How does an antibody grip a surface where greasy side chains sit among polar groups and glycines, which offer only backbone? That is the problem posed by this site on the curlin subunit CsgB from Alishewanella. All structures and effects described here are a model's predictions, unverified by measurement.

Target: MGVAEVSANDASISLAQLLDRHGNSNALVILQRGTVNSADVTQSGLANVAELQQIGMLNEIALQQAGVGNQASVRQVGFGNQANLAQLGNANAISLEQWGGQSFDLTQIGNGIEISIVQY

Starting antibody Fv: VH: EVQLVQSGAEVKKPGESLKISCQAFGYTFTDHFIEWIRQMPGQGLEWIGLIYPFILQVNYNENFKGQATLSADKSSSTAYLQWSSLKASDTAMYFCARVPDDDSYGLALDYWGQGTMVTVSS VL: DVVMTQTPLSLPVTPGEPASISCTSGQSLKAKSGDNLLHWYLQKPGQSPKLLIYKASNRESGVPDRFSGSGSGTDFTLKISRVEAEDVGVYFCSQLTRKPRTFGQGTKLEIK

The predicted pose of the binder on its target:
Amino acid sequence: MGVAEVSANDASISLAQLLDRHGNSNALVILQRGTVNSADVTQSGLANVAELQQIGMLNEIALQQAGVGNQASVRQVGFGNQANLAQLGNANAISLEQWGGQSFDLTQIGNGIEISIVQY
Amino acid sequence: EVQLVQSGAEVKKPGESLKISCQAFGYTFTDHFIEWIRQMPGQGLEWIGLIYPFILQVNYNENFKGQATLSADKSSSTAYLQWSSLKASDTAMYFCARVPDDDSYGLALDYWGQGTMVTVSS
Amino acid sequence: DVVMTQTPLSLPVTPGEPASISCTSGQSLKAKSGDNLLHWYLQKPGQSPKLLIYKASNRESGVPDRFSGSGSGTDFTLKISRVEAEDVGVYFCSQLTRKPRTFGQGTKLEIK
Repeated sequence: MGVAEVSANDASISLAQLLDRHGNSNALVILQRGTVNSADVTQSGLANVAELQQIGMLNEIALQQAGVGNQASVRQVGFGNQANLAQLGNANAISLEQWGGQSFDLTQIGNGIEISIVQY
Repeated sequence: EVQLVQSGAEVKKPGESLKISCQAFGYTFTDHFIEWIRQMPGQGLEWIGLIYPFILQVNYNENFKGQATLSADKSSSTAYLQWSSLKASDTAMYFCARVPDDDSYGLALDYWGQGTMVTVSS
Repeated sequence: DVVMTQTPLSLPVTPGEPASISCTSGQSLKAKSGDNLLHWYLQKPGQSPKLLIYKASNRESGVPDRFSGSGSGTDFTLKISRVEAEDVGVYFCSQLTRKPRTFGQGTKLEIK
């Protein structure tokens, strides 16, 4: 099984390509540009999908996906954005976009919970 | 060779505005944050803010929000500091400095401009 | 703001003797990676500051090996094993782990 390449500037595998390749496997794409950006991801279970993008400096993501078919999309732009996210269960989805030093913590416990957040 | 070249010294009166340039050479301008720092005569260093030229996003020291404006021109590889309504207490040496795009440097400021002396006399 | 406290503020030294500068931060400067994001700069008379030590202990290119940095978390030290006349200037510690970037007050190193 191939692992998606982590690169700030040289993305080699899109999320769609990863899912086509691995089926029910967990999928992770991390794109980072800038400096001192951190992403800490734990995926347990099947078909959990994470797409993370950090553009700037000192942006932090901690993501836990446990279960089946959870989806996370996180985009951090600027300085010092922080996200701590957990999806515990099945088919939960979160889309988070942070601009300029925002903080967001969320734990989704259950099934089919969908949240979309934009912070400025 | 990496170099930051700042505009020349300025003498101003209270209430006047200021625009200082910082032109980058020897590297890809949009890949690196630029920070602005001032030093009052005989004093320590005071951070004004930073700009990321790639997306033109700025972050200010809260003490200077509303007074300082940071901008950049990608085509000329130049960052600018503007200051509105100068006071005598704004007399200082103003520096630009860059952050490497290499994580191994941990947000150090690896190259500094030569400084721009701004004198505000009343 | 993260307060950076340097001691001493004035450091007269006889050439050839060691010097030590302390920098204490009001909050930990340790990043998630475990790196200590504390940097040292030297501003020689009439010049811009120049990077000396980055991430607490790494010498910048061209910095003599008589300079060393150490420390972790909140307490950091810059040491000069044998002070030379060219080392005269003001030494600053600095952080940007939390906005705004802050600097220590500066330590003015002078030859006795």

H: and L: mark the binder's heavy and light chains; unprefixed residues are the target's. Numbering is sequential along each chain.

## Step 1: H:Ser104

Q: What is the expected effect of glutamate in place of H:Ser104, a CDR-H3 residue with no lasting target contact?

A: Essentially none. Glutamate also makes no lasting contact, and the starting sequence remains the working design.

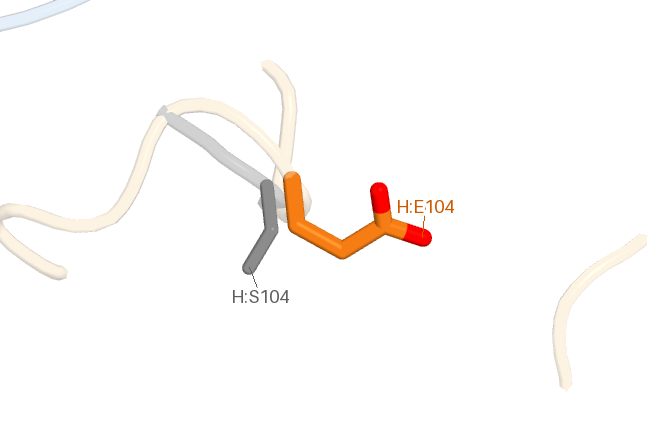
Glutamate (orange) replaces H:Ser104 (gray), with no target residue (blue elsewhere) near enough to draw. Only one of the repeated predictions is pictured each time, with dashes for its possible hydrogen bonds; a bond that most other predictions lack is treated as absent in the text.

## Step 2: L:Lys99

Q: In CDR-L3, L:Lys99 rests against Phe79. Is phenylalanine worth having in its place?

A: Probably: a gain in binding is predicted, and the edit is kept. The ring meets Met57, Leu58 and Phe79, and likely suits this greasy patch better than a charged side chain, although two heavy-chain hydrogen bonds are lost.

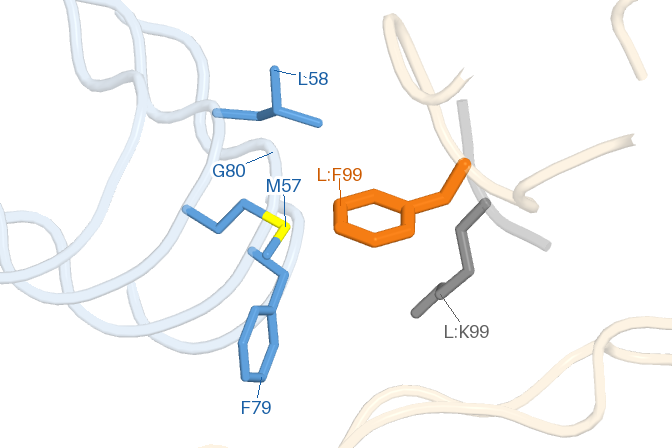
Phenylalanine replaces L:Lys99, beside Met57, Leu58 and Phe79.

## Step 3: L:Thr97

Q: Could leucine in place of L:Thr97, which grazes Leu58, boost binding?

A: No, predicted binding stays level, so threonine remains. Leucine also just grazes Leu58, apparently burying little extra surface.

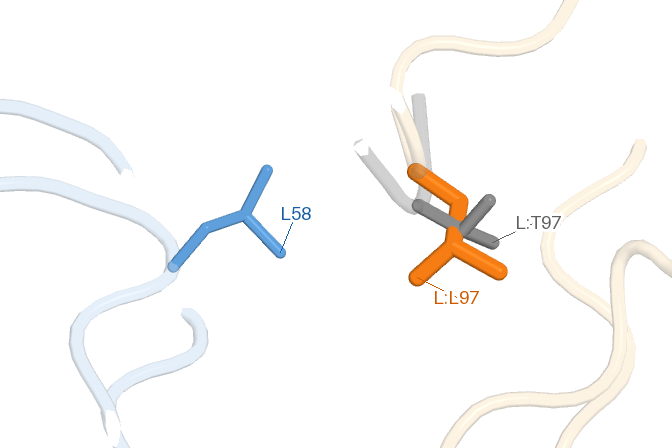
Leucine replaces L:Thr97, near Leu58.

## Step 4: H:Ser104 and L:Pro100

Q: Neither residue steadily touches the target. What should glutamate in place of H:Ser104 and glutamine in place of L:Pro100 do together?

A: They are expected to enhance binding, and both are kept. Neither makes steady contact, but H:Phe33 and H:Tyr52 now reach Gly78, and H:Phe54 reaches Val77, while some other contacts lapse. Glutamate alone made no difference earlier, suggesting an indirect effect of glutamine or the pair.

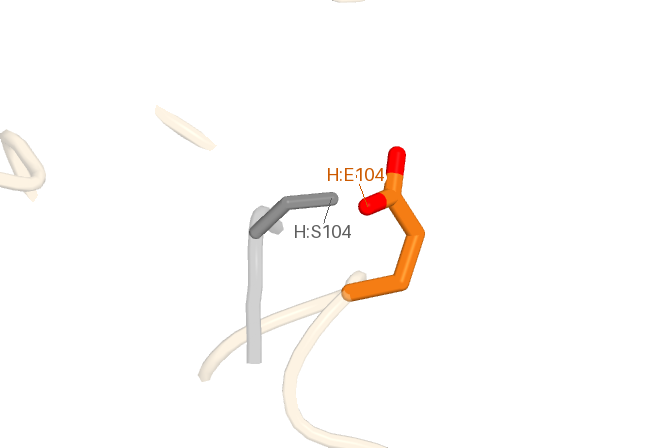
Glutamate replaces H:Ser104, with no target residue near enough to draw.

## Step 5: L:Thr97

Q: L:Thr97 now brushes Leu58 and Phe79. Is methionine worthwhile in its place?

A: Probably not; predicted binding falls sharply, and threonine stays. Methionine only skims Leu58, while H:Phe33 and H:Tyr52 lose Gly78. Disturbed heavy-chain packing may be responsible, since leucine's bulk was tolerated earlier.

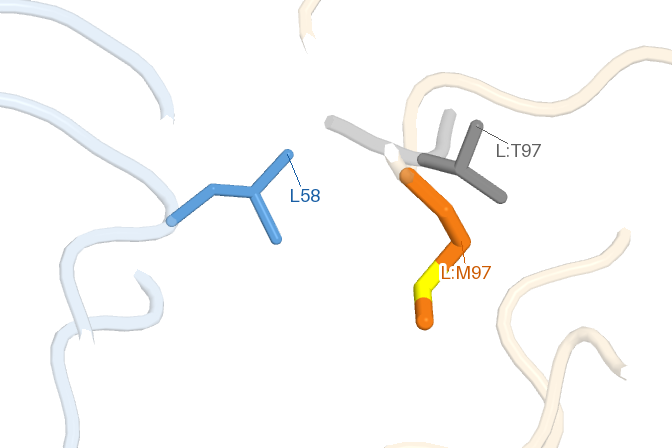
Methionine replaces L:Thr97, near Leu58.

## Step 6: H:Asp101

Q: H:Asp101 hydrogen-bonds to the Gly34 backbone. Could leucine in its place strengthen binding?

A: No, modelled binding barely moves, and aspartate stays. Leucine lies against Gly56 and Met57, but H:Phe33 and H:Tyr52 lose Gly56. The new packing seems merely to offset lost packing and hydrogen bonds.

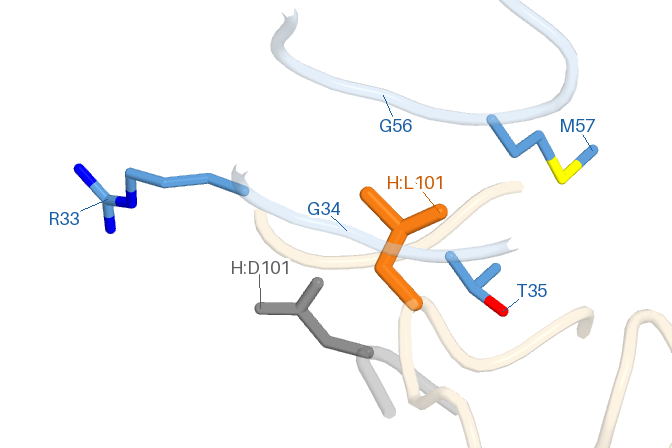
Leucine replaces H:Asp101, near Gly34, Gly56 and Met57.

## Step 7: H:Phe33

Q: In CDR-H1, H:Phe33 covers Gly56, Met57, Gly78 and Phe79. What is expected from histidine in its place?

A: Binding is expected to diminish, so the edit is dropped. Histidine retains only Gly56 and Met57. A smaller, more polar ring probably spans these two target loops less well.

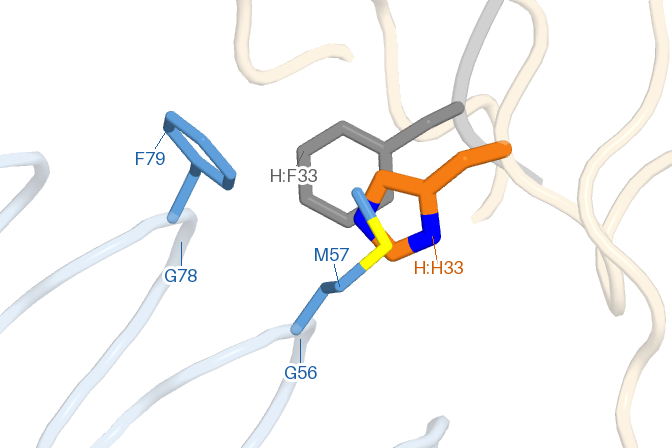
Histidine replaces H:Phe33, with Gly56, Met57, Gly78 and Phe79.

## Step 8: H:Gly106

Q: Is it worth putting isoleucine in place of H:Gly106, whose backbone hydrogen-bonds to Thr35?

A: Probably not; binding is predicted to fall, and glycine stays. Isoleucine touches Val36 but loses the hydrogen bond, perhaps because its branched side chain restricts the loop's shape.

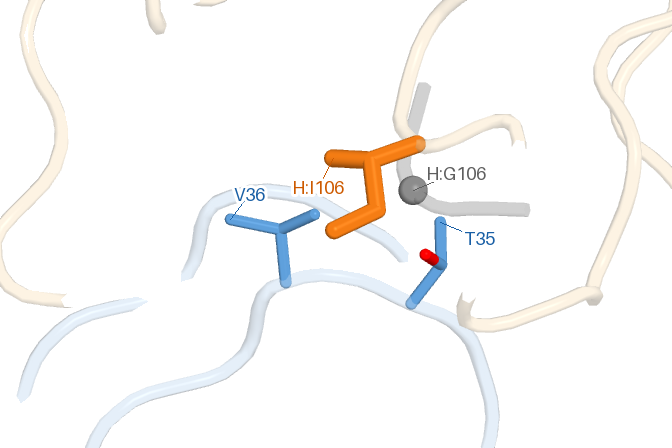
Isoleucine replaces H:Gly106, beside Thr35 and Val36.

## Step 9: L:Leu96 and L:Thr97

Q: L:Leu96 nestles against Met57, Leu58 and Phe79, while L:Thr97 brushes the latter two. Could asparagine in place of L:Leu96, with tyrosine in place of L:Thr97, boost binding?

A: No, predicted binding drops steeply, and neither is kept. The complex cannot be modelled reliably. Lost hydrophobic packing or crowding by tyrosine could be responsible.

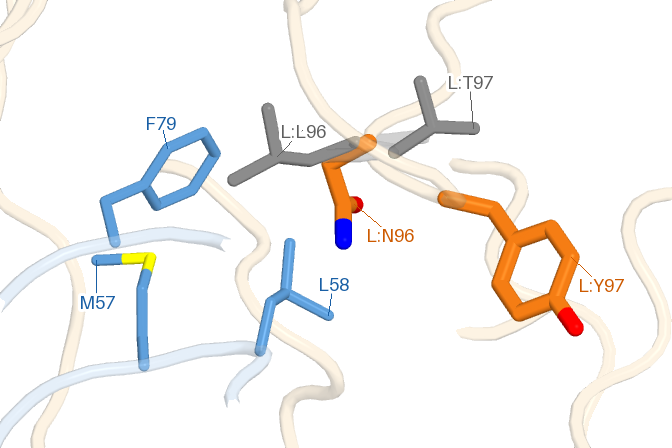
Asparagine and tyrosine replace L:Leu96 and L:Thr97, with Met57, Leu58 and Phe79.

## Step 10: H:Tyr52 and L:Leu96

Q: H:Tyr52, in CDR-H2, lies over Gly56 and Gly78. What should phenylalanine in its place do, together with alanine in place of L:Leu96 at the greasy patch?

A: Binding is expected to diminish greatly, and both edits are dropped. No trustworthy binding arrangement emerges. This step and the previous one both remove L:Leu96, hinting at its importance, but neither isolates it.

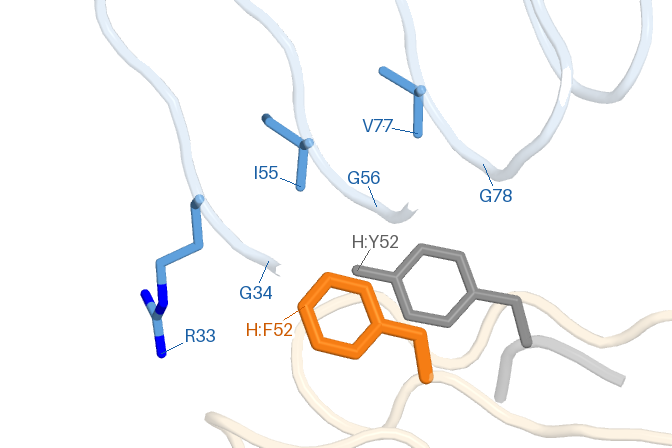
Phenylalanine replaces H:Tyr52, with Ile55, Gly56, Val77 and Gly78.

## Step 11: H:Tyr52 and L:Arg98

Q: H:Tyr52 covers Gly56 and Gly78; L:Arg98 touches Gly80 and Gln82, hydrogen-bonding to the Gly80 backbone. Is histidine in place of H:Tyr52, with methionine in place of L:Arg98, worthwhile?

A: Probably not; a large loss is predicted, and neither is kept. Histidine finds no steady contact, while methionine preserves packing without the hydrogen bond. Two bonds to Thr35 also vanish. Either edit could be to blame.

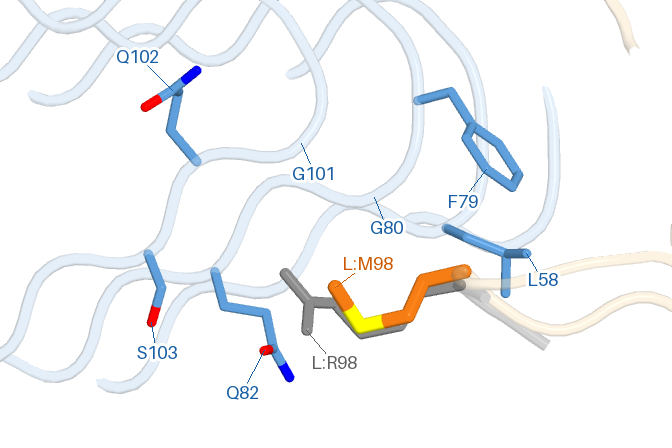
Methionine replaces L:Arg98, near Phe79, Gly80 and Gln82.

## Step 12: H:Leu107

Q: H:Leu107 contacts Val36, Met57 and Leu58. Could threonine in its place boost binding?

A: Yes, predicted binding rises, and the edit joins the working design. Threonine touches only Leu58, so contacts do not explain the gain. A smaller side chain may let CDR-H3 settle more comfortably.

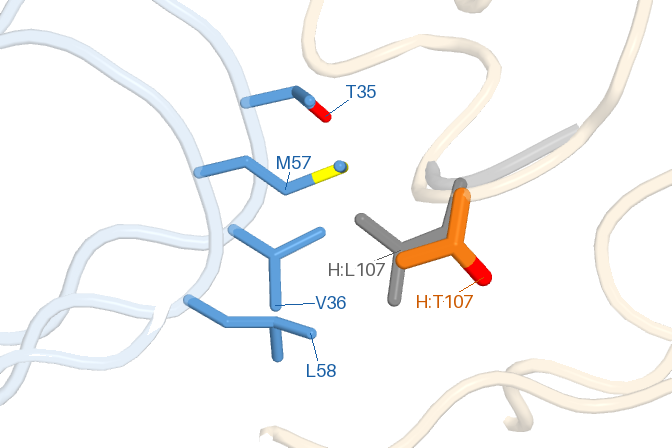
Threonine replaces H:Leu107, with Val36, Met57 and Leu58.

## Step 13: H:Asp102 and H:Gly106

Q: H:Asp102 skims Gly34 and Thr35, and the H:Gly106 backbone bonds to Thr35. What is expected from asparagine in place of H:Asp102 and aspartate in place of H:Gly106?

A: Weaker binding is expected, so both are dropped. Both hydrogen-bond to Thr35 through their backbones, and aspartate touches Val36. However, the H:Asp31 salt bridge to Arg33 and the H:Asp101 bond to Gly34 disappear, plausibly outweighing the gains.

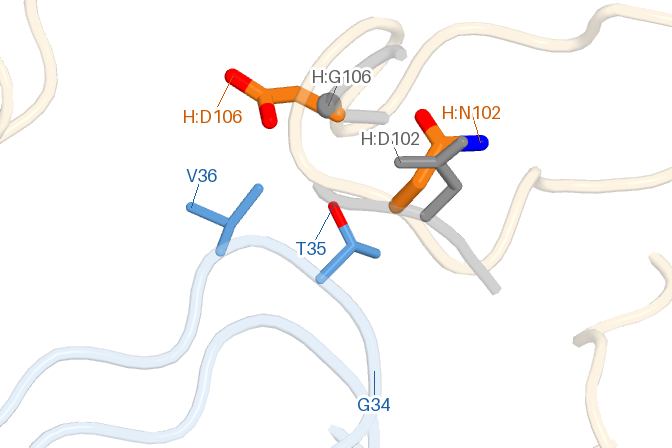
Asparagine and aspartate replace H:Asp102 and H:Gly106, near Gly34, Thr35 and Val36.

## Step 14: H:Thr107

Q: Is arginine worth having in place of H:Thr107, which leans on Leu58?

A: Probably not; predicted binding falls sharply, and threonine stays. Arginine contacts Thr35 and Met57, but the antibody shifts and CDR-H2 loses contacts with Val77, Gly78 and Trp99. The long, charged side chain likely cannot fit the earlier arrangement.

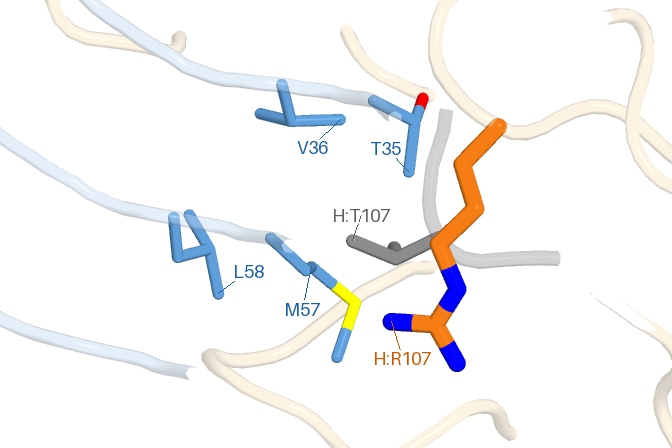
Arginine replaces H:Thr107, with Thr35, Met57 and Leu58.

## What this target wants

The best design: VH: EVQLVQSGAEVKKPGESLKISCQAFGYTFTDHFIEWIRQMPGQGLEWIGLIYPFILQVNYNENFKGQATLSADKSSSTAYLQWSSLKASDTAMYFCARVPDDDEYGTALDYWGQGTMVTVSS VL: DVVMTQTPLSLPVTPGEPASISCTSGQSLKAKSGDNLLHWYLQKPGQSPKLLIYKASNRESGVPDRFSGSGSGTDFTLKISRVEAEDVGVYFCSQLTRFQRTFGQGTKLEIK

It carries L:Phe99, L:Gln100, H:Glu104 and H:Thr107. It is predicted to bind far better than the start, with a confidently modelled interface.

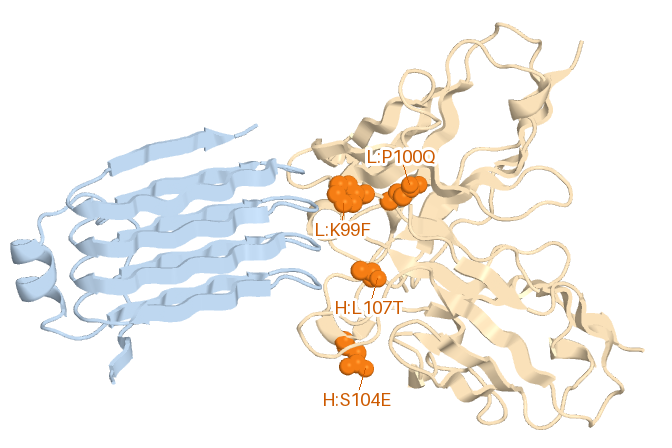
The final complex, with the target pale blue, the binder pale orange and changed side chains as orange spheres.

The predictions favor hydrophobic cover for Met57, Leu58 and Phe79, supplied by H:Phe33, H:Leu50, H:Val99 and L:Leu96, and aromatic rings at H:Tyr52 over Gly56 and Gly78 and at H:Phe54 over Ile55 and Val77. They also favor L:Phe99, although its initial contacts do not persist in the final model.

Around this core, the favored partners are polar: H:Asp31 and L:Lys32 pair with Arg33 and Glu60, L:Arg98 bonds to the Gly80 backbone, and H:Asp101, H:Asp103 and H:Gly106 hydrogen-bond to the Gly34–Val36 loop. Compact H:Thr107 is preferred beside Leu58.

The predictions argue against histidine at H:33, isoleucine at H:106, arginine at H:107 and methionine at L:97. Paired edits also suggest caution in replacing L:Leu96, H:Tyr52 or L:Arg98. A new contact seems to help little when it costs existing ones.